Engineer: The target is Topoisomerase II from Gammaproteobacteria, and the sequence shown may be one domain of it.
Target sequence: MACVVLDISLSADRLQALYRGHASRVQVRSRDGRQVNLPAHHLRPFVTHSGVHGSFELEFDDSGRLLALRRLA
Starting nanobody, numbered sequentially along the chain: QVQLQESGGGLVQPGGSLRLSCAASGRTSSSDDMSWFRQAPGKEREFVATATGSGGRTFYADSVQGRFTVSRDNAKNTVYLQMNSLKPEDTAVYYCAIERVVVNDDDDSYWGQGTQVTVSS

Modelled complex:
């Protein structure tokens, strides 16, 4: 069980490319310095006209199963 | 340590329907995200649909929205793809995948062998 904080800033153009099926994953560095790669579709609930911008808490288990993605700010 | 087996592919006429299944075995859980991808000849693999494990959400590529429905049976550790109103451009090998979070590594999802879907007159 692990929990990390991700600061995400992805433009609308970048997200559109991800969701067209060519690159379906997002790689971002967590605040504690780890490189985190997750399926991009988990960001869809947070998409606005300007993309995805904010701080998120990501919870996942030891096998990498995504348990929750919550917006903090 | 995860095995995925797709089935249900075949030849169908435009406007027809097919239902794909993918059974997962090995070190799997109802919390696993299960996804469908496809790859047409000469094209890169593209995302089709996902049924998340946690939260029970579904997501679709724009090209299949409204025509395809993904669902899952957690008791059987199986994901389904109902494909309606099929078009020739849906012709591809369809792959099932389990997608996980990866930390400090480039390893990613587990993939099945694929099942061929051909939409032709």
């Amino acid at each position: 069980m692990a929990c990390v904080v991700l600061d995400i800033s992805l433009s609308a153009d970048r997200l559109q490319a991800l969701y067209r099926g060519h690159a379906s994953r997002v790689q971002v560095r967590s605040r504690d310095g780890r490189q985190v790669n997750l399926p991009a579709h988990h960001l869809r609930p947070f998409v606005t006209h300007s993309g995805v911008h904010g701080s998120f808490e990501l919870e996942f288990d030891d096998s990498g199963r995504l348990l929750a993605l919550r917006r903090l700010a | 340590q995860v095995q995925l087996q797709e089935s249900g592919g075949g030849l169908v006429q435009p406007g027809g329907s097919l239902r794909l299944s993918c059974a997962a075995s090995g070190r799997t859980s109802s919390s696993d995200d299960m996804s469908w991808f496809r790859q047409a000849p000469g094209k890169e693999r593209e995302f089709v649909a996902t049924a998340t494990g946690s939260g029970g959400r579904t997501f679709y590529a724009d090209s299949v929205q409204g025509r395809f429905t993904v669902s899952r049976d957690n008791a059987k550790n199986t994901v389904y793809l109902q494909m309606n109103s099929l078009k020739p451009e849906d012709t591809a090998v369809y792959y099932c995948a389990i997608e996980r979070v990866v930390v400090n590594d480039d390893d990613d999802s587990y993939w099945g062998q694929g099942t061929q879907v051909t939409v032709s007159s």
The structures here are computed, and so is every verdict on binding: each is judged from a predicted complex and how convincing its interface looks, not from a measurement. The first round keeps a positive charge in CDR3 but changes its carrier: R100K. How does it fare?

Analyst: R100K is predicted to be strongly deleterious, so the starting design remains the parent. In that parent, the binder's R100 lies along the target loop at S63 and G64. Its side chain hydrogen-bonds to the backbone of S63 and packs against both residues, while its own backbone hydrogen-bonds to R25. With K100, the model no longer settles on a dependable placement, so no new contacts can be described. Lysine keeps the charge, so charge alone is evidently not enough. A likely reason is that arginine's larger, flatter end group offers more hydrogen-bonding and packing surface.

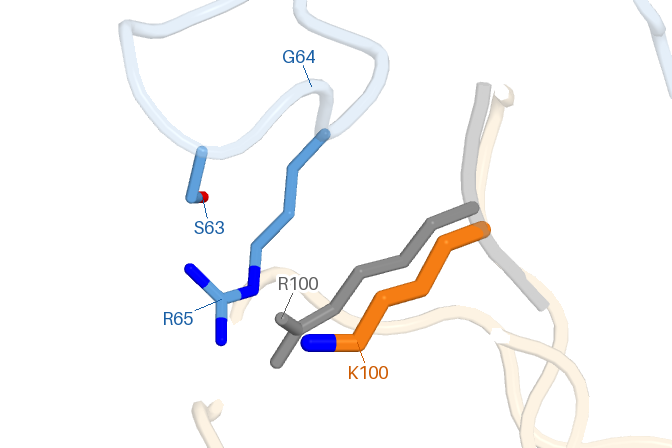
Close-up of R100K in CDR3, with S63, G64 and R65 of the target drawn; the old side chain is gray, the new one orange and the target's residues blue. Dashes in these pictures mark polar contacts in a single prediction; the discussion ignores those that don't recur across predictions.

Engineer: The next round turns to CDR1 and trades a small polar residue for a greasy one: T28I. Does the parent improve?

Analyst: Yes, T28I is predicted to be beneficial, by a plain margin, and it becomes the new parent. The contacts at position 28 itself hardly change, since both T28 and I28 only graze the target's R65. Nearby, the binder's S29 gains a hydrogen bond to R65, while S54 in CDR2 gives up its hydrogen bond to the backbone of L66. One contact is gained and another lost, so the contacts don't fully explain the improvement. The new bond at S29 may contribute.

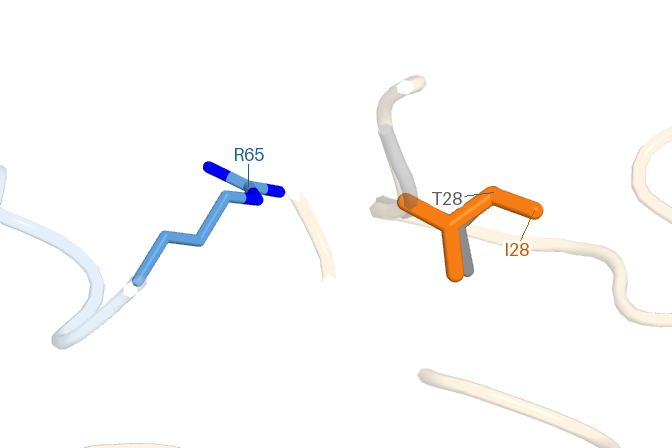
Close-up of T28I in CDR1, with R65 of the target drawn.

Engineer: With I28 in place, the substitution V101S puts a small polar side chain in the middle of CDR3. What happens?

Analyst: V101S is predicted to bind far more weakly, and the parent stands. V101 packs against the target's F60, G64 and L66, and its backbone pairs with that of G64 through a hydrogen bond. The S101 version gives no reliable docked arrangement, so its contacts can't be compared one by one. Serine is both smaller and more polar than valine, and it probably makes a poor partner for F60 and L66. This round can't say which of the two differences matters more.

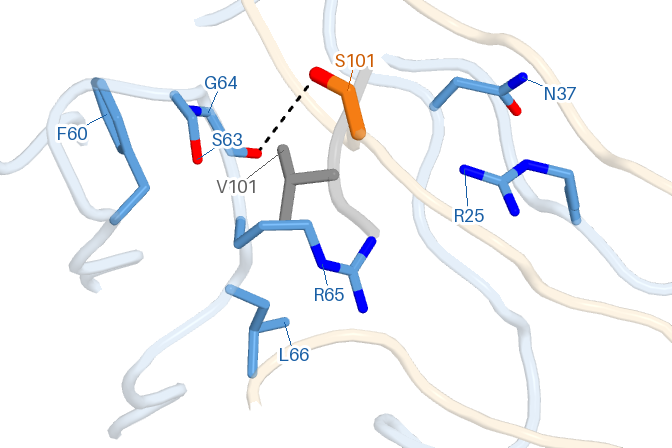
Close-up of V101S in CDR3, with target residues including F60, G64 and L66 drawn.

Engineer: R57Y exchanges a charged CDR2 side chain for an aromatic one. Is that tolerated?

Analyst: No. R57Y is predicted to be strongly deleterious and is not carried forward. That is hard to read from the interface. R57 makes only a marginal contact with the target's P45, and Y57 makes no lasting contact at all. Elsewhere, S54 even regains its hydrogen bond to the backbone of L66. The contacts don't account for so large a loss, and the useful lesson is a cautious one: a residue at the rim of an interface can matter more to a prediction than its contact list suggests.

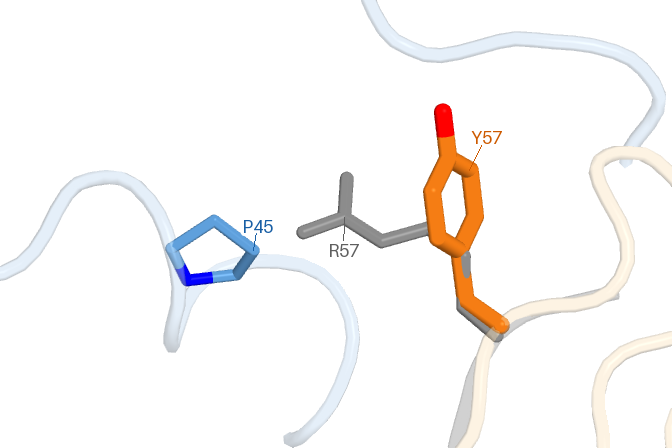
Close-up of R57Y in CDR2, with P45 of the target drawn.

Engineer: Back in CDR1, D32E keeps the acid and lengthens the side chain slightly. Does the parent accept it?

Analyst: D32E is predicted to bind far more weakly, so D32 stays. In the parent, D32 forms a salt bridge with the target's R65 and packs against it. Glutamate carries the same negative charge, yet the E32 variant has no trustworthy predicted position on the target. The plain difference is size, so the inference is that this spot has little room for a longer acid. Without a dependable pose, that remains tentative.

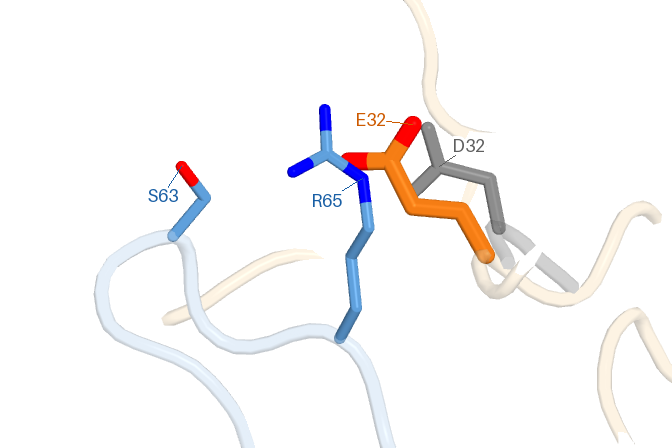
Close-up of D32E in CDR1, laid onto the earlier design's pose, with S63 and R65 of the target drawn.

Engineer: S54P places a proline in CDR2. What does the prediction say?

Analyst: S54P is predicted to be deleterious, a plain loss rather than a collapse, and the parent is kept. S54 packs against the target's L67, and P54 keeps no stable contact with the target. There are gains elsewhere: the binder's D33 hydrogen-bonds to H41, and its framework residue F37 packs against S24. Those evidently don't make up the difference. Losing the touch on L67 is a plausible cause, though proline also stiffens the chain, and the two effects can't be separated here.

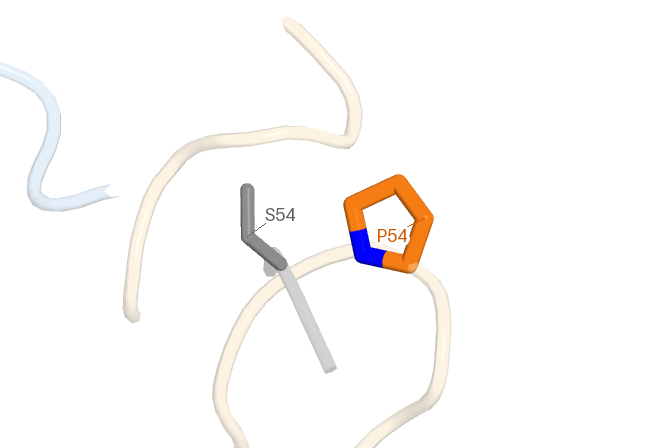
Close-up of S54P in CDR2, with the old binder laid onto the new pose and no target residue close enough to be drawn.

Engineer: N104V replaces a polar amide in CDR3 with a hydrocarbon side chain of moderate size. Better or worse?

Analyst: Far worse: N104V is predicted to be strongly deleterious, and N104 remains in the parent. N104 does double duty on the target strand. Its backbone pairs with the backbone of Q35, and its side chain adds another hydrogen bond to that same backbone, besides packing against R34. The V104 variant lacks a convincing predicted complex. Valine's side chain can't form hydrogen bonds, so the loss of the side-chain bond to Q35 is the likely problem.

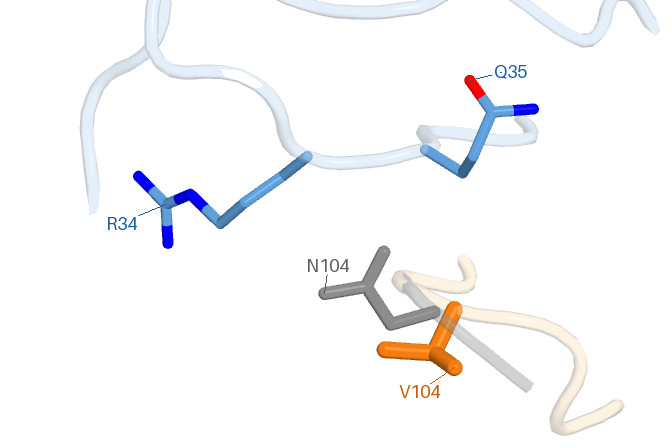
Close-up of N104V in CDR3, with R34 and Q35 of the target drawn.

Engineer: V102I stays hydrophobic and adds a little bulk to CDR3. Does the extra size help?

Analyst: It appears to. V102I is predicted to bind more tightly, a plain gain, and the parent now carries I28 and I102. V102 contributes a backbone-to-backbone hydrogen bond with the target's N37. I102 keeps that bond and adds side-chain packing against R25 and N37. Around it, R100 now also packs against R65, while V101 loses its contact with F60. The likely benefit is that the larger hydrophobic side chain covers more of the target without disturbing the backbone pairing.

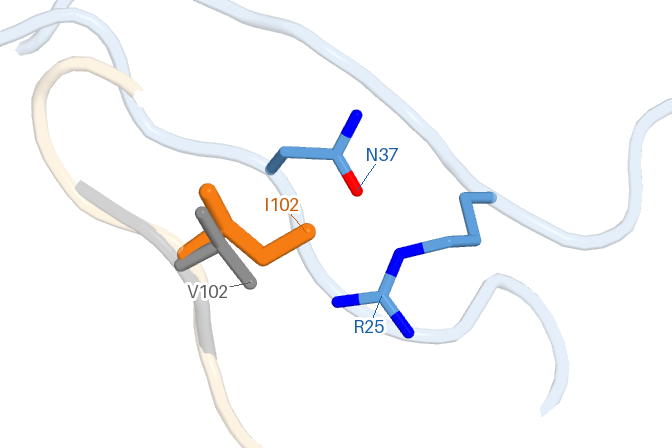
Close-up of V102I in CDR3, with R25 and N37 of the target drawn.

Engineer: On that parent, V101T tries a side chain close to valine in size but carrying a hydroxyl. Can it stand in?

Analyst: V101T is predicted to be strongly deleterious, and V101 is retained. In this parent, V101 packs against the target's G64 and L66 and keeps its backbone pairing with G64. T101, like S101 earlier, leaves the complex without a dependable predicted arrangement. The comparison is instructive because threonine nearly matches valine in size. Polarity is therefore the likelier fault, and the position seems to want a purely hydrophobic side chain.

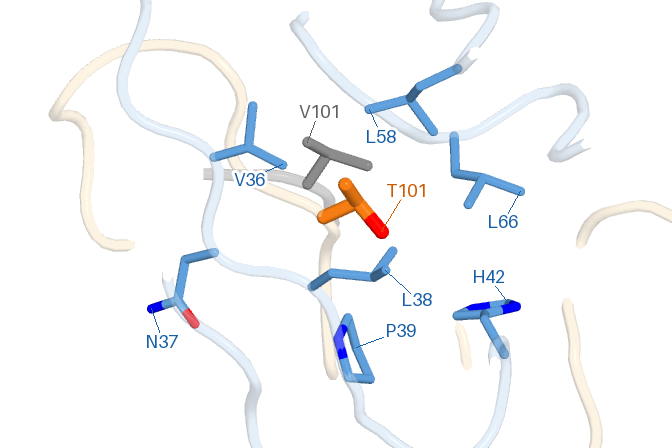
Close-up of V101T in CDR3, with target residues including N37, L58 and L66 drawn.

Engineer: D108S removes a negative charge near the end of CDR3. What does that do?

Analyst: D108S is predicted to be neutral, so it isn't adopted. D108 only skims the target's D62 and S63. S108 does better on paper, with a side-chain hydrogen bond to the backbone of S63, and V101 recovers its packing against F60. Neither gain shifts the verdict. One more hydrogen bond in a model is not automatically a better binder, and taking the acid away from D62 is apparently not enough by itself.

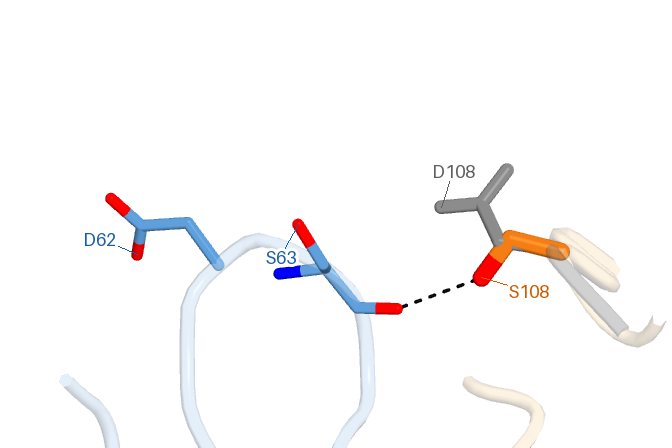
Close-up of D108S in CDR3, with D62 and S63 of the target drawn.

Engineer: At the same position, D108R reverses the charge and lengthens the side chain. Does that change the picture?

Analyst: Yes, D108R is predicted to be beneficial, again by a plain margin, and joins I28 and I102 in the parent. R108 hydrogen-bonds through its side chain to the backbone of the target's D62 and packs against S63, where D108 had only slight contact. V101 loses its packing against G64. A long, positively charged side chain plausibly suits this place beside an acidic residue, whereas the short, uncharged serine brought no predicted gain.

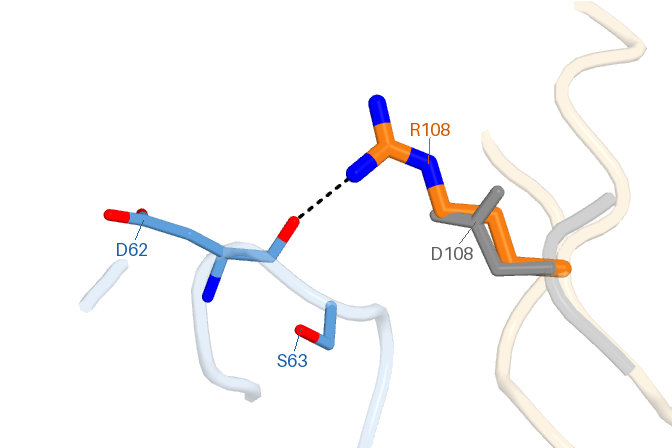
Close-up of D108R in CDR3, with D62 and S63 of the target drawn.

Engineer: F59Y adds a hydroxyl to an aromatic ring in CDR2. Is there anything to gain?

Analyst: F59Y is predicted to be neutral, and the parent keeps F59. That phenylalanine packs against the target's H41, R44 and P45. Y59 holds on to H41 and R44 but loses P45, and its hydroxyl finds no new hydrogen bond. The shared aromatic ring probably preserves most of what matters here, so either residue looks acceptable.

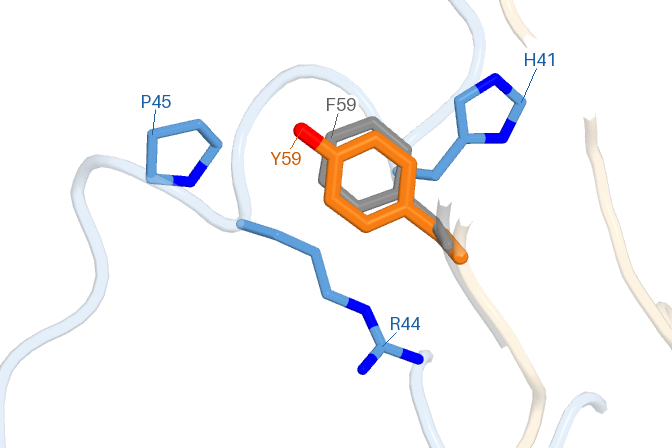
Close-up of F59Y in CDR2, with H41, R44 and P45 of the target drawn.

Engineer: D32Q revisits CDR1 with a side chain that is longer and uncharged. How does it compare?

Analyst: D32Q is predicted to bind far more weakly, and D32 stays. Q32 still packs against the target's R65 and gains a hydrogen bond to S63, but the salt bridge to R65 is gone. The whole binder also shifts. R27 loses its backbone hydrogen bond to R65 and D33 loses its bond to H42, while V2, F47 and F59 pick up new packing. An uncharged amide can't replace the acid's attraction to R65, which is a likely part of the loss, alongside its greater length.

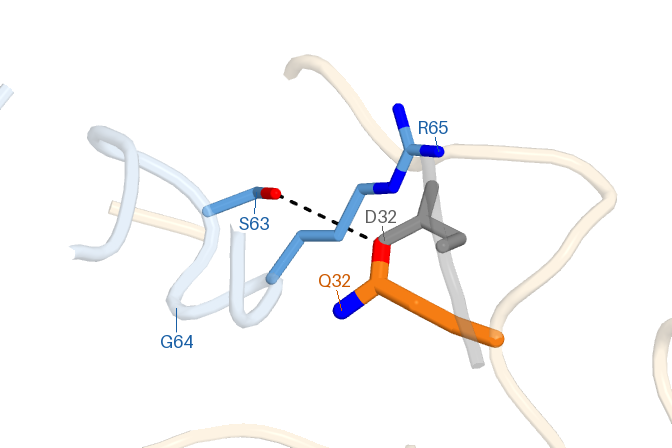
Close-up of D32Q in CDR1, with S63, G64 and R65 of the target drawn.

Engineer: D32E returns, now on a parent that also carries I102 and R108. Does the new setting rescue it?

Analyst: It doesn't: D32E is again predicted to be strongly deleterious, and the parent is unchanged. This time the pose can be read. E32 keeps the salt bridge with the target's R65 but no longer packs against it. S31 gains a hydrogen bond to R65 and V101 packs against F60, yet R27 loses its backbone bond to R65, S29 its packing there, and T52 its contact with H42. The charge is satisfied, so the extra length is the likely culprit, upsetting the neighbours' fit.

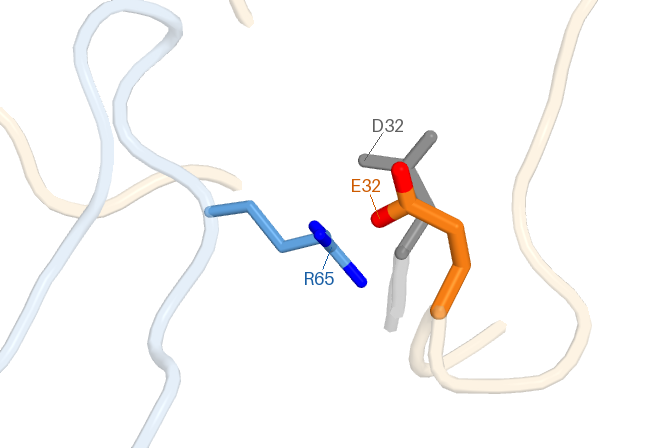
Close-up of D32E in CDR1 on the later parent, with R65 of the target drawn.

Engineer: E99V removes an acid at the start of CDR3. Can a hydrophobic side chain take over?

Analyst: E99V is predicted to be strongly deleterious, so E99 is kept. E99 forms a salt bridge with the target's R25 and packs against P39. With V99, the predicted complex is too uncertain to list replacement contacts. Valine has no charge to pair with R25, which is probably why it fails here, even with P39 close by.

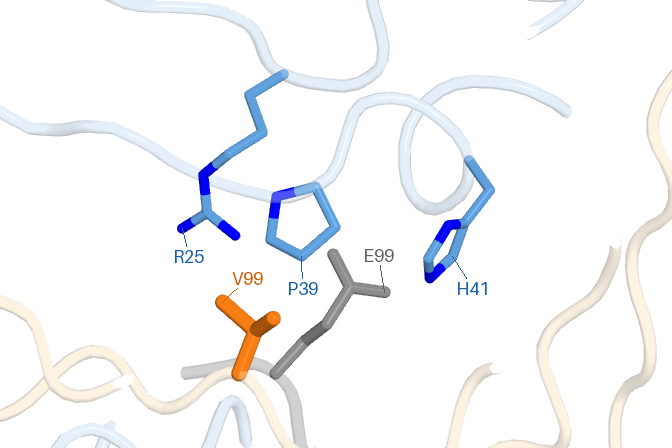
Close-up of E99V in CDR3, laid onto the earlier design's pose, with R25, P39 and H41 of the target drawn.

Engineer: D33L makes a similar trade in CDR1, an acid for a hydrophobe. Same question.

Analyst: D33L is predicted to bind far more weakly, and the parent holds. D33 hydrogen-bonds to the target's H42. The L33 variant never reaches a believable docked position. Leucine's side chain can't form that hydrogen bond, and a bulky hydrophobe is a likely mismatch for a polar contact with histidine.

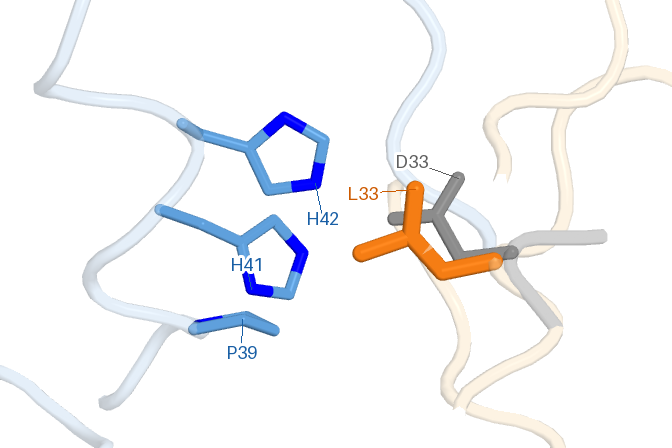
Close-up of D33L in CDR1, laid onto the earlier design's pose, with P39, H41 and H42 of the target drawn.

Engineer: R27E reverses a charge at the start of CDR1. What follows?

Analyst: Very little: R27E is predicted to be neutral, and R27 stays. The contact is a hydrogen bond from the binder's backbone to the target's R65, and E27 makes it just as R27 does. Because the side chain isn't the part making that contact, even a full charge reversal can plausibly pass unnoticed.

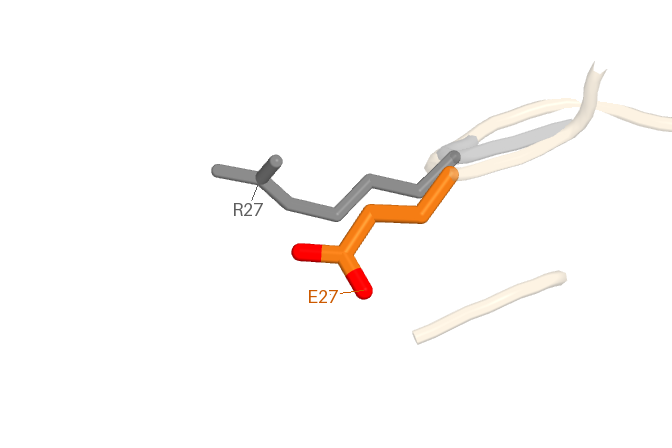
Close-up of R27E in CDR1, with no target residue close enough to be drawn.

Engineer: Which design stands at the end, and how does it compare with the start?

Analyst: The best design carries T28I, V102I and D108R, and is predicted to bind far more tightly than the starting nanobody.
Final nanobody: QVQLQESGGGLVQPGGSLRLSCAASGRISSSDDMSWFRQAPGKEREFVATATGSGGRTFYADSVQGRFTVSRDNAKNTVYLQMNSLKPEDTAVYYCAIERVIVNDDDRSYWGQGTQVTVSS

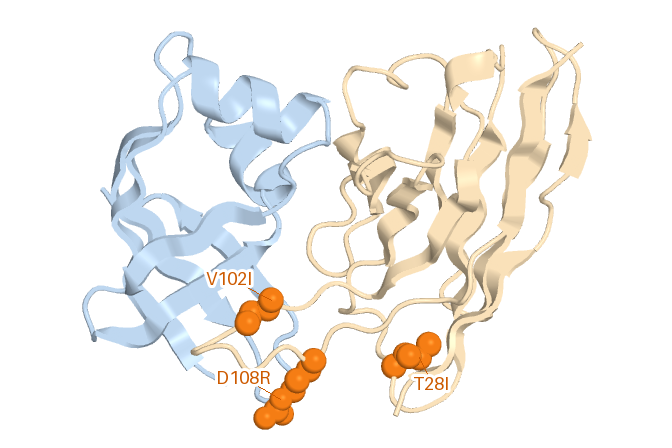
The whole final complex, with the target pale blue, the binder pale orange and the side chains that differ from the start shown as orange spheres.

Engineer: What, then, does this target want from a binder?

Analyst: The predictions favor a CDR3 that lies along the target's strands and its S63–G64 loop, with a different demand at each position. E99 should stay acidic to meet R25, though only valine was tried against it. R100 should stay arginine, since lysine's charge doesn't suffice. Position 101 wants a hydrophobic side chain, and the hydroxyl-bearing serine and threonine are best avoided. Position 102 rewards the larger isoleucine, and N104 needs a side chain that can hydrogen-bond to the backbone of Q35. At 108, a long positive side chain near D62 is favored over aspartate or serine.

In CDR1, D32 needs both its negative charge and its short length: glutamate keeps the first but not the second, and glutamine keeps neither. D33 should remain able to hydrogen-bond to H42, so leucine is a poor choice. Isoleucine at 28 is favored, for reasons the contacts leave partly open, and position 27 tolerates either charge.

In CDR2, an aromatic at 59 suits H41 and R44, proline at 54 is best avoided, and R57 is worth keeping even though its importance is unexplained. The broader habit to take away is to match charge, length and polarity together, because satisfying only one of them often fails in these predictions.